The target was a PemK/MazF family toxin of a type II toxin-antitoxin system from Aerococcaceae.

Target sequence: MVKQFDIAVIDLDPARGHEKGKTRPVLIVNNEMMTESAGFVWAMPITERPAKYPMDLKLKTEKNAVQGIIDTVQIRCLDYDNRNGRVVDHLVEDLHQDVLDTIMAHIDPEFPQKYTTVHQIMG

Starting minibinder sequence: SSEEDEEDREEDRRAFRRIRRRVKRMIRREDLTPETIVEVLEEMDEAYHTVYNRPNLTYDHFVEMFRAYAKLDRMLRKGVKAQKAAAAAQ

The predicted pose of the binder on its target:
């Protein structure tokens, strides 16, 4: 069973327009209970390029087998078992929360207000 | 004018870079206290409201700022919890 924060090489085709396709590394971001129940993974493509934009997460892995950045915008829902997936590396623990925070930033409509808790904590 | 618009964009970018640089240095420090973290978060919150409403910052800056906020918030909560535990042990 593929696990959260595994890095796998997987077939992303077909893709259209600016979507990333072909066989490439991806980061698995969902918890294992979702995969066990529904049979899918949520995966972010990894692109071999230097970090350039403010939101790029520079990839750091346990085995140093994969290089580049995590494309946090192009998350895919994939049937892992039918896409020739193979685990090749693991995201270092230090980056796990950064990935989760980035996912929340992309989906939480109250994102700016959520982090004004300073006065709530100290007040 | 387009020159005034460009100056406004550059001013917004400079304000953002200043806060980002400060936060990056703060996160790496080992001498942080909850009081120091609160000062930085309050500065970011004030700058955030000033800068976020400006049309010249991009979604990328927003996401980076979110991650910085989240990290500092977690450091603050951990520091406050540690202070309370130390006080209870005395």
């Amino acid at each position: 069973m593929v696990k959260q924060f595994d890095i796998a090489v997987i077939d992303l085709d077909p893709a259209r327009g600016h979507e990333k396709g072909k066989t490439r590394p991806v980061l698995i971001v969902n918890n294992e209970m979702m995969t066990e129940s529904a049979g899918f993974v949520w995966a972010m493509p990894i692109t071999e390029r230097p970090a350039k934009y403010p939101m790029d997460l520079k990839l750091k892995t346990e085995k140093n087998a994969v290089q580049g950045i995590i494309d946090t915008v192009q998350i895919r829902c994939l049937d892992y078992d039918n896409r020739n997936g193979r685990v090749v590396d693991h995201l270092v623990e230090d980056l796990h929360q950064d990935v989760l925070d980035t996912i929340m930033a992309h989906i939480d409509p109250e994102f700016p207000q959520k982090y004004t808790t300073v006065h709530q904590i100290m007040g | 004018s387009s020159e005034e618009d460009e100056e406004d964009r550059e001013e917004d970018r400079r304000a953002f870079r200043r806060i980002r640089r400060r936060v990056k240095r703060m996160i790496r420090r080992e001498d942080l206290t909850p009081e120091t973290i609160v000062e930085v978060l309050e500065e970011m919150d004030e700058a955030y409201h000033t800068v976020y409403n400006r049309p010249n910052l991009t979604y990328d800056h927003f996401v980076e700022m979110f991650r910085a906020y989240a990290k500092l918030d977690r450091m603050l909560r951990k520091g406050v919890k540690a202070q309370k535990a130390a006080a209870a042990a005395q």

All structures and binding effects described here were computed, and none has been checked by experiment.

## Step 1: p.Arg67Thr

Threonine replaced Arg67 in the binder's third helix. The arginine had hydrogen-bonded to the target's Thr102 and the backbone of Pro54 and Met55, while resting against Leu57.

The variant ranked lower than the starting design, which remained the running best. It could not be placed reliably on the target. Threonine was probably too short to bridge the target's Pro54 loop and the helix bearing Thr102.

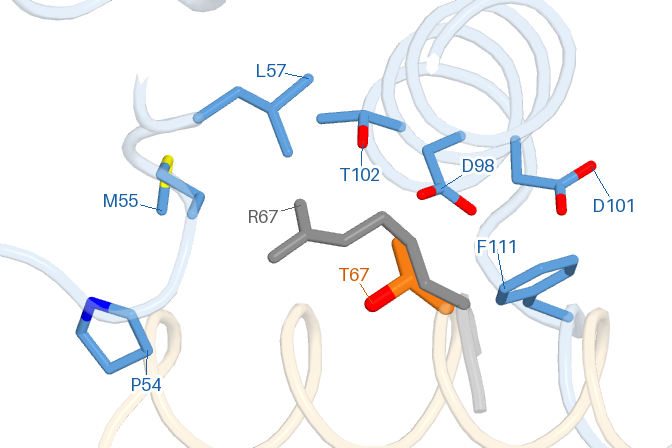
Binder replacement p.Arg67Thr, with the old side chain in gray, the new one in orange, and target residues including Pro54, Met55 and Thr102 in blue. Only one of the repeated predictions is pictured each time, with dashes for its possible hydrogen bonds; some don't hold up in repeat predictions, and the text doesn't count them.

## Step 2: p.Arg67His and p.Ala70Val

The same bridging arginine became histidine, while binder Ala70, which grazed target Asp101 a helical turn away, became valine.

Predicted affinity fell, and the binding geometry was uncertain. Histidine can form hydrogen bonds but lacks arginine's reach, a plausible cause of the loss, although the bulkier valine may also have contributed.

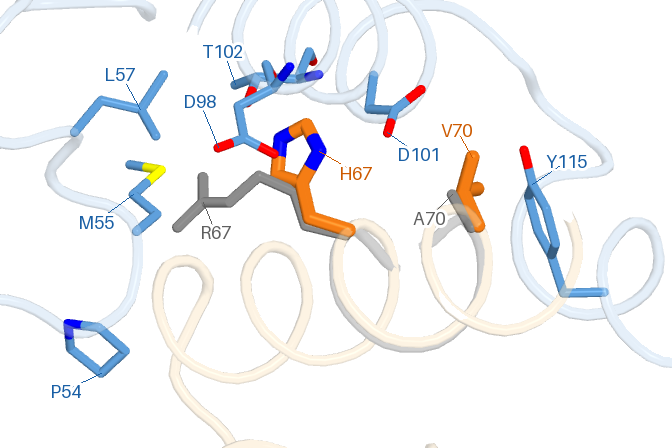
Replacements p.Arg67His and p.Ala70Val, overlaid on the earlier design's pose near target Pro54, Met55, Asp101 and Thr102.

## Step 3: p.Tyr48Ile

In the binder's second helix, isoleucine took the place of Tyr48, which had no persistent contact with the target.

The ranking was essentially unchanged, and the running best kept its tyrosine. Isoleucine found no lasting partner either, suggesting that the position contributed little in this design.

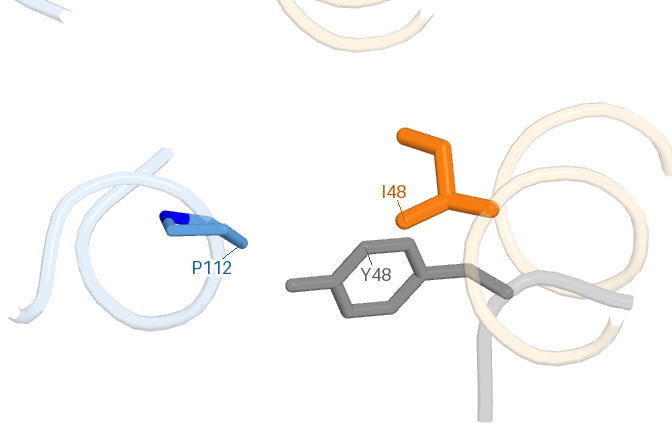
Replacement p.Tyr48Ile beside target Pro112.

## Step 4: p.Arg67Ser

Serine was tried at binder position 67, where arginine linked the target's loop backbone to Thr102.

This variant underperformed in silico and was set aside. No dependable arrangement of the complex emerged. As with threonine, a hydroxyl so near the binder's backbone probably could not stand in for a long side chain tipped with hydrogen-bond donors.

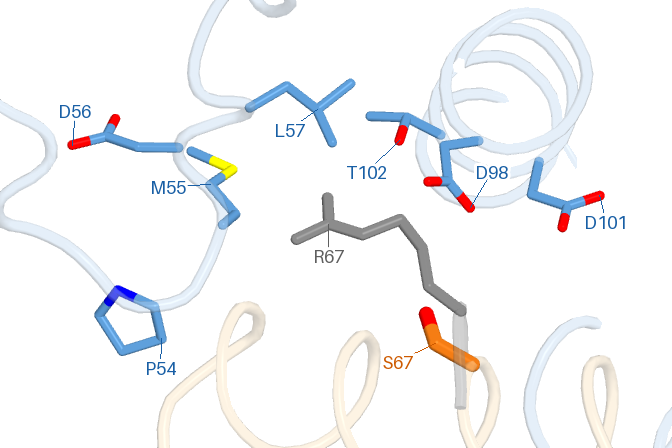
Replacement p.Arg67Ser, overlaid on the earlier design's pose with target Pro54, Met55, Leu57 and Thr102.

## Step 5: p.Val38Ala and p.Phe62Tyr

Binder Val38, in the second helix, became alanine, and Phe62, in the third, became tyrosine. The valine had rested on target Met122 and the phenylalanine on target Phe111.

The pair brought a predicted gain and entered the running best. Ala38 only brushed target Val118, and Tyr62 lay against target Ala105. Elsewhere, binder Pro34 met target Met122, and binder Val80 met target Ile121. The smaller alanine may have let the helices settle differently, or tyrosine may have suited its partly polar surroundings, but neither replacement was tested alone.

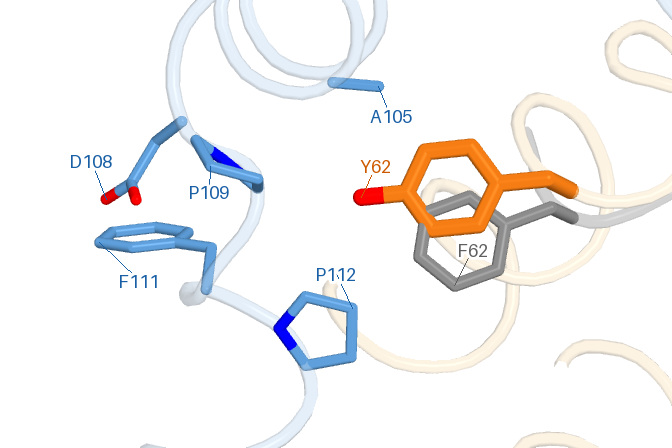
Replacement p.Phe62Tyr among target Ala105, Pro109 and Phe111.

## Step 6: p.Asp60Trp

Asp60, early in the binder's third helix, sat against target Pro54 and Met55. It was exchanged for tryptophan.

The exchange was predicted to destabilize the complex and was not kept. Tryptophan touched the target's Met55, Val73 and His106, but not Pro54. Its large ring reached new surface, yet apparently fitted the loop less well than the compact aspartate.

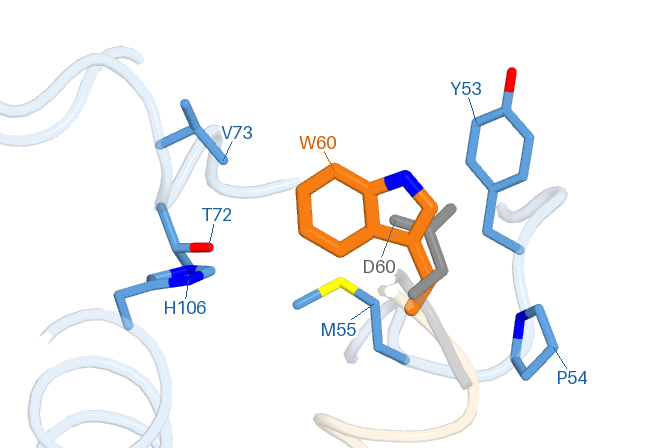
Replacement p.Asp60Trp with target Pro54, Met55, Val73 and His106.

## Step 7: p.Arg74Thr

Farther along the third helix, threonine replaced binder Arg74, which had leaned on target Gln97 and formed a salt bridge with target Asp101.

Predicted affinity fell sharply, and the variant had no trustworthy placement. A short, neutral side chain cannot make that salt bridge, so the loss of charge pairing was a likely cause.

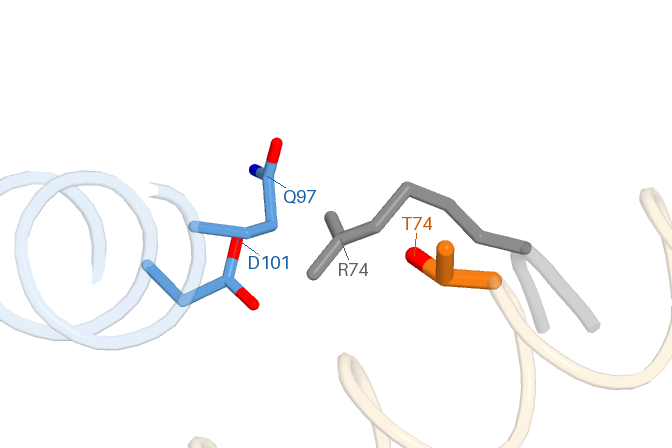
Replacement p.Arg74Thr near target Gln97 and Asp101.

## Step 8: p.Phe66His and p.Arg74Glu

Histidine replaced binder Phe66, a third-helix residue nestled among target Asp101, Met104, Ala105, Phe111 and Pro112. Binder Arg74, the salt-bridge partner of Asp101, became glutamate.

The variant ranked far lower than the running best, and its contacts could not be assigned with confidence. Glutamate probably repelled Asp101, while histidine put a smaller, polar ring at a mostly hydrophobic site. Their shares of the loss could not be separated.

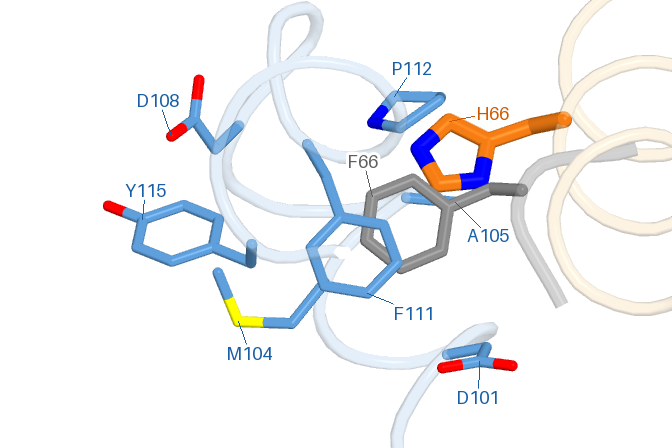
Replacement p.Phe66His amid target Met104, Ala105, Phe111 and Pro112.

## Step 9: p.His49Arg

Arginine was substituted for His49, a residue of the binder's second helix with no regular partner on the target.

Predicted affinity rose, making this variant the running best. Arg49 itself only skimmed target Gln113, but its neighbor Tyr48 now hydrogen-bonded to the backbone of target Pro109, and binder Ile37 and Val80 gained contact with target Met122. Binder His61 and Arg67 lost their packing against target Pro54 and Asp98, respectively. The benefit may have come indirectly from this shift, since the arginine's own contact hardly explained it.

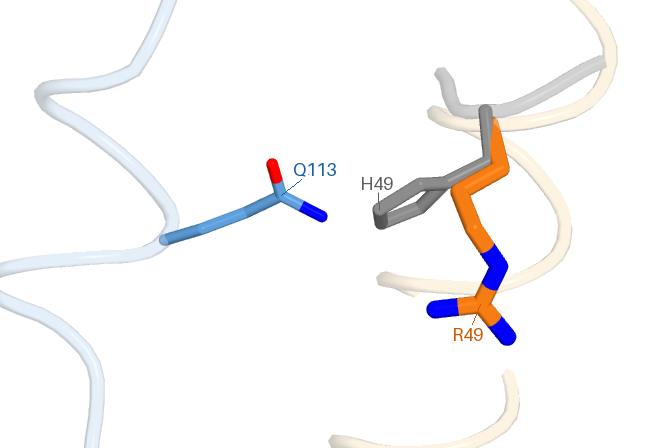
Replacement p.His49Arg beside target Gln113.

## Step 10: p.Asp60Phe

Binder Asp60, still lying against target Pro54 and Met55, was changed to phenylalanine.

A large predicted loss followed, so aspartate stayed. The modeled binder found no well-defined position. Together with the tryptophan result, this suggested that the target loop accommodated a small polar group better than an aromatic ring here.

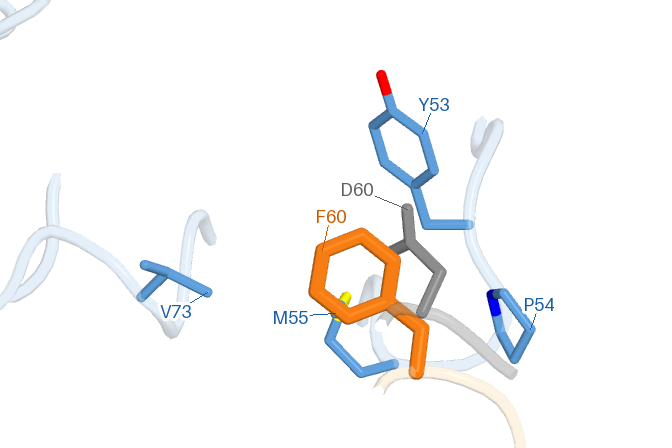
Replacement p.Asp60Phe near target Tyr53, Pro54, Met55 and Val73.

## Step 11: p.Tyr52Leu

Leucine replaced Tyr52 in the binder's second helix, where the tyrosine had pressed against target Pro109.

The variant outperformed the running best in silico and took its place. Leu52 made only glancing contact with Pro109, so the contacts did not explain the gain. Leucine's preference for helices or relief of crowding might have helped.

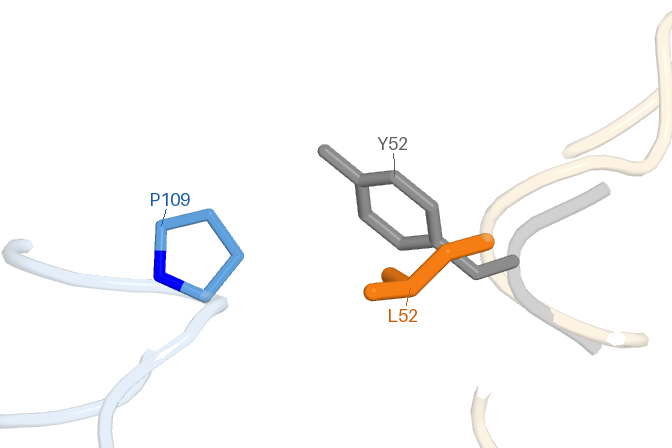
Replacement p.Tyr52Leu next to target Pro109.

## Step 12: p.Ile37Val and p.Arg67Tyr

Valine replaced binder Ile37, which touched target Val118, Ile121 and Met122 from the second helix. Tyrosine replaced binder Arg67, still hydrogen-bonded to target Pro54, Met55 and Thr102.

The combination was predicted to destabilize the complex severely and was dropped. Val37 kept the same partners, whereas Tyr67 lay on target Asp101 and Thr102 without arginine's hydrogen bonds. Binder Asp60 also lost its hold on Met55, and target Ile121 traded contact with binder Leu41 for Val80. Detachment from the loop pointed to position 67 as the likelier cause, without ruling out the valine.

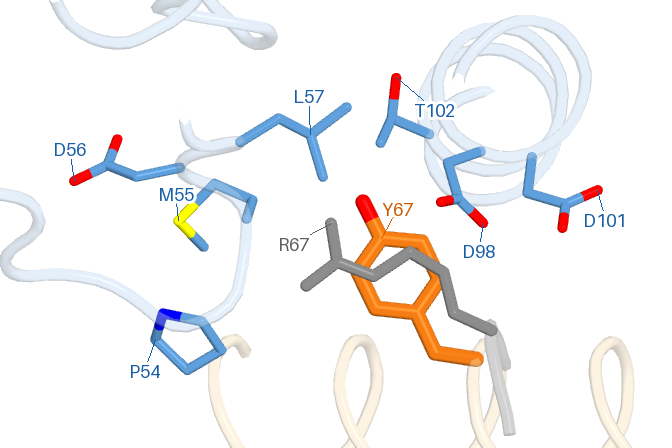
Replacement p.Arg67Tyr with target Pro54, Met55, Asp101 and Thr102.

## Step 13: p.Asp60Phe

Phenylalanine was tried again at binder position 60, now in the design containing Leu52. Here Asp60 touched target Pro54 and Met55 and also hydrogen-bonded to the Met55 backbone.

The variant ranked far lower. This time the ring could be located, against target Tyr53, Pro54 and Met55, but the hydrogen bond was gone. Binder Arg67 also let go of Met55, and binder Val63 of target Ala105. The added bulk seemed to disturb neighboring interactions worth more than the new packing.

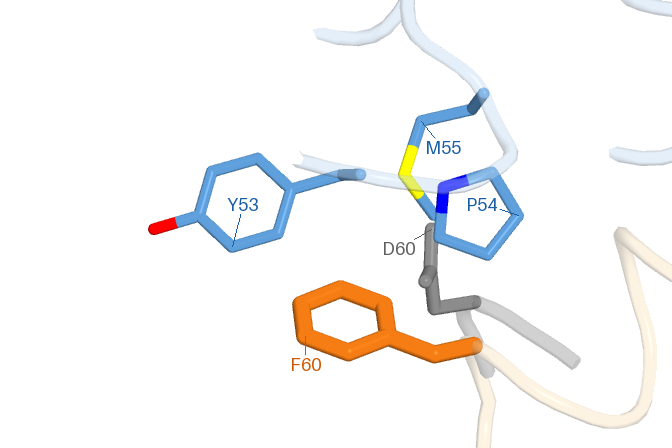
Replacement p.Asp60Phe beside target Tyr53, Pro54 and Met55.

## Step 14: p.Tyr48Phe

This replacement removed only the hydroxyl of binder Tyr48, a residue that hydrogen-bonded to the backbone of target Pro109 and lay against Pro112 and Gln113.

Predicted affinity fell steeply, and tyrosine was retained. Phe48 scarcely reached Pro109 and Gln113. Binder Ile37 and Leu41 both lost target Ile121, and Leu41 lost Val118 as well. The hydroxyl probably helped hold the second helix in place. That would also explain why isoleucine was tolerated in step 3, when there was no such bond to lose.

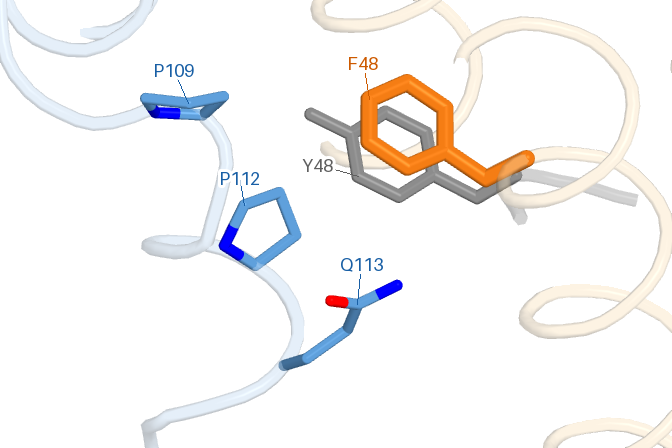
Replacement p.Tyr48Phe with target Pro109, Pro112 and Gln113.

## Step 15: p.Leu52Lys and p.Tyr62Phe

Binder Leu52, lightly touching target Pro109, became lysine, and binder Tyr62 reverted to phenylalanine. By now the tyrosine lay against target Ala105 and Pro109 and hydrogen-bonded to the Ala105 backbone.

The pair underperformed in silico by a wide margin. Lys52 formed a salt bridge with target Glu110, and Phe62 kept the packing but lost the hydrogen bond. The salt bridge may have been too little to offset the missing hydroxyl, or lysine itself may have been unfavorable.

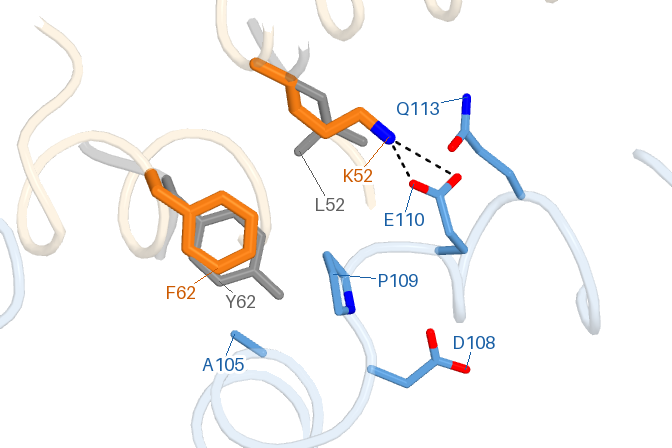
Replacements p.Tyr62Phe and p.Leu52Lys near target Ala105, Pro109 and Glu110.

## Step 16: p.Arg74Tyr

Tyrosine took the place of binder Arg74, which still met target Gln97 and paired with target Asp101.

The predicted loss was large, with no credible binding arrangement. Since a large neutral residue fared poorly, as the small threonine had, bulk was probably no substitute for positive charge.

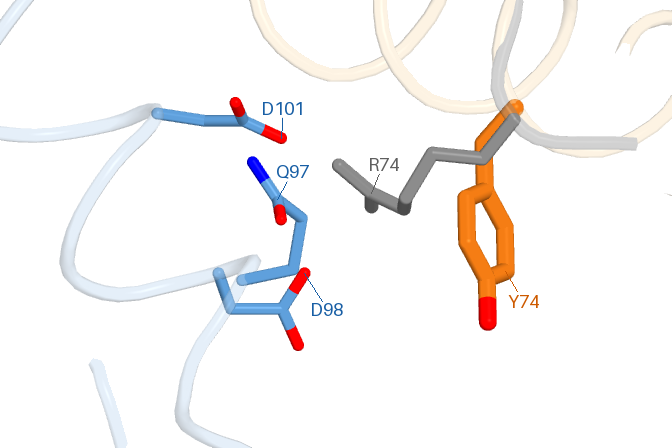
Replacement p.Arg74Tyr beside target Gln97, Asp98 and Asp101.

## Step 17: p.Asp60Leu and p.Arg67His

Binder Asp60 became leucine and Arg67 became histidine. Both original residues had hydrogen-bonded to the backbone of target Met55, with arginine also bonding to target Pro54 and Thr102.

The variant ranked far lower than the running best, and its position on the target was unresolved. Stripping these polar links from the loop was a reasonable explanation, though the step could not show which replacement cost more.

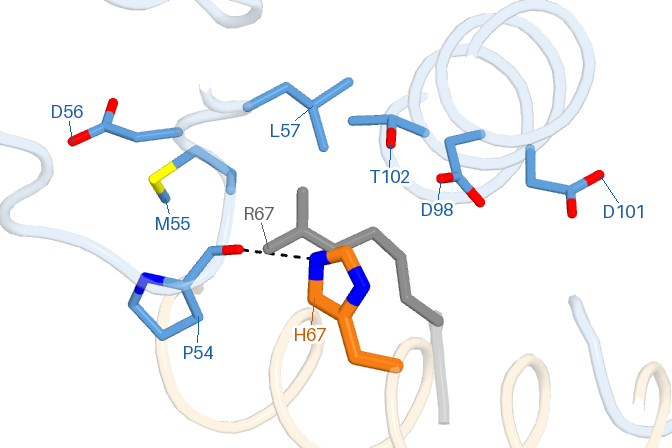
Replacement p.Arg67His near target Pro54, Met55 and Thr102.

## Step 18: p.Glu64Trp

Glu64, which rested on target Pro54 from the binder's third helix, was replaced with tryptophan.

Predicted affinity fell, and glutamate stayed. Trp64 still touched Pro54, now joined by binder Phe16 and His61, while binder Arg67 gained contact with target Asp101. Across the interface, however, binder Pro34 lost target Met122, and binder Ile37 lost target Val118 and Ile121. Extra packing at one end may have tilted the binder away from the other.

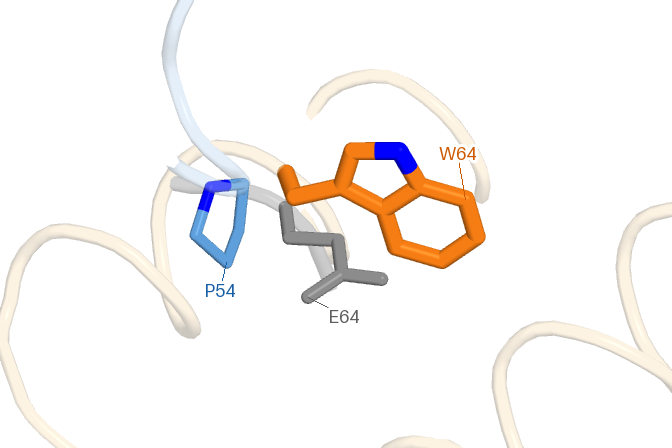
Replacement p.Glu64Trp next to target Pro54.

## Step 19: p.Glu35Arg and p.Arg74Gly

Arginine replaced binder Glu35, a second-helix residue without sustained target contact. Glycine replaced binder Arg74, the partner of target Gln97 and Asp101.

The result was a large predicted loss, and no reliable complex was obtained. Glycine removed the salt bridge and may have loosened the helix. This agreed with the other replacements at position 74, although an effect of Arg35 could not be excluded.

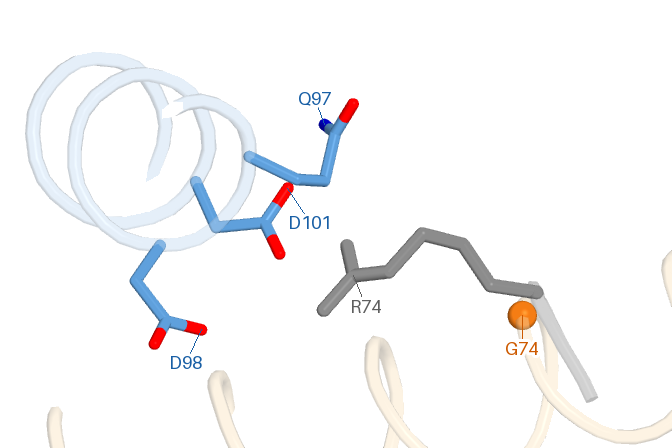
Replacement p.Arg74Gly with target Gln97, Asp98 and Asp101.

## The overall best design

The best design carried p.Val38Ala, p.His49Arg, p.Tyr52Leu and p.Phe62Tyr. It ranked far higher than the start, and its interface was modeled with confidence.

Final sequence: SSEEDEEDREEDRRAFRRIRRRVKRMIRREDLTPETIAEVLEEMDEAYRTVLNRPNLTYDHYVEMFRAYAKLDRMLRKGVKAQKAAAAAQ

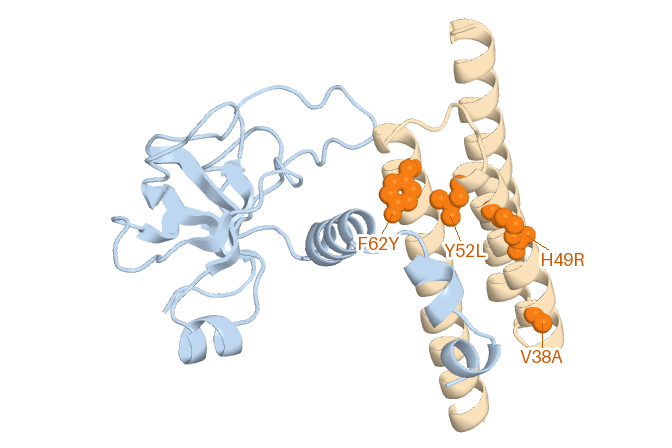
The whole final complex, with the target in pale blue, the binder in pale orange, and side chains that differ from the start as orange spheres.

## What the predictions favored

Along the binder's third helix, the predictions favored arginine at 67, reaching both the target's loop backbone and Thr102, and a compact aspartate at 60 beside target Met55. Arginine at 74 paired with target Asp101. The final model also had binder Lys71 paired with target Asp98 and binder Phe66 in a largely hydrophobic site, though neither was varied alone.

Tyrosines at binder positions 48 and 62 combined ring packing with hydrogen bonds to the target backbone at Pro109 and Ala105, respectively, with cleaner evidence for 48. Nonpolar binder residues Pro34, Ile37, Leu41, Leu76 and Val80 covered the target patch of Val118, Ile121 and Met122. At the rim, binder Arg49 and Leu52 were preferred despite minimal contact.

The predictions argued against shorter or aromatic residues at binder position 67, loss of positive charge at 74, bulky hydrophobic groups at 60, tryptophan at 64, and removal of the Tyr48 hydroxyl once it was engaged. They favored designs that kept the bonds to the target's backbone while staying seated on its hydrophobic patch.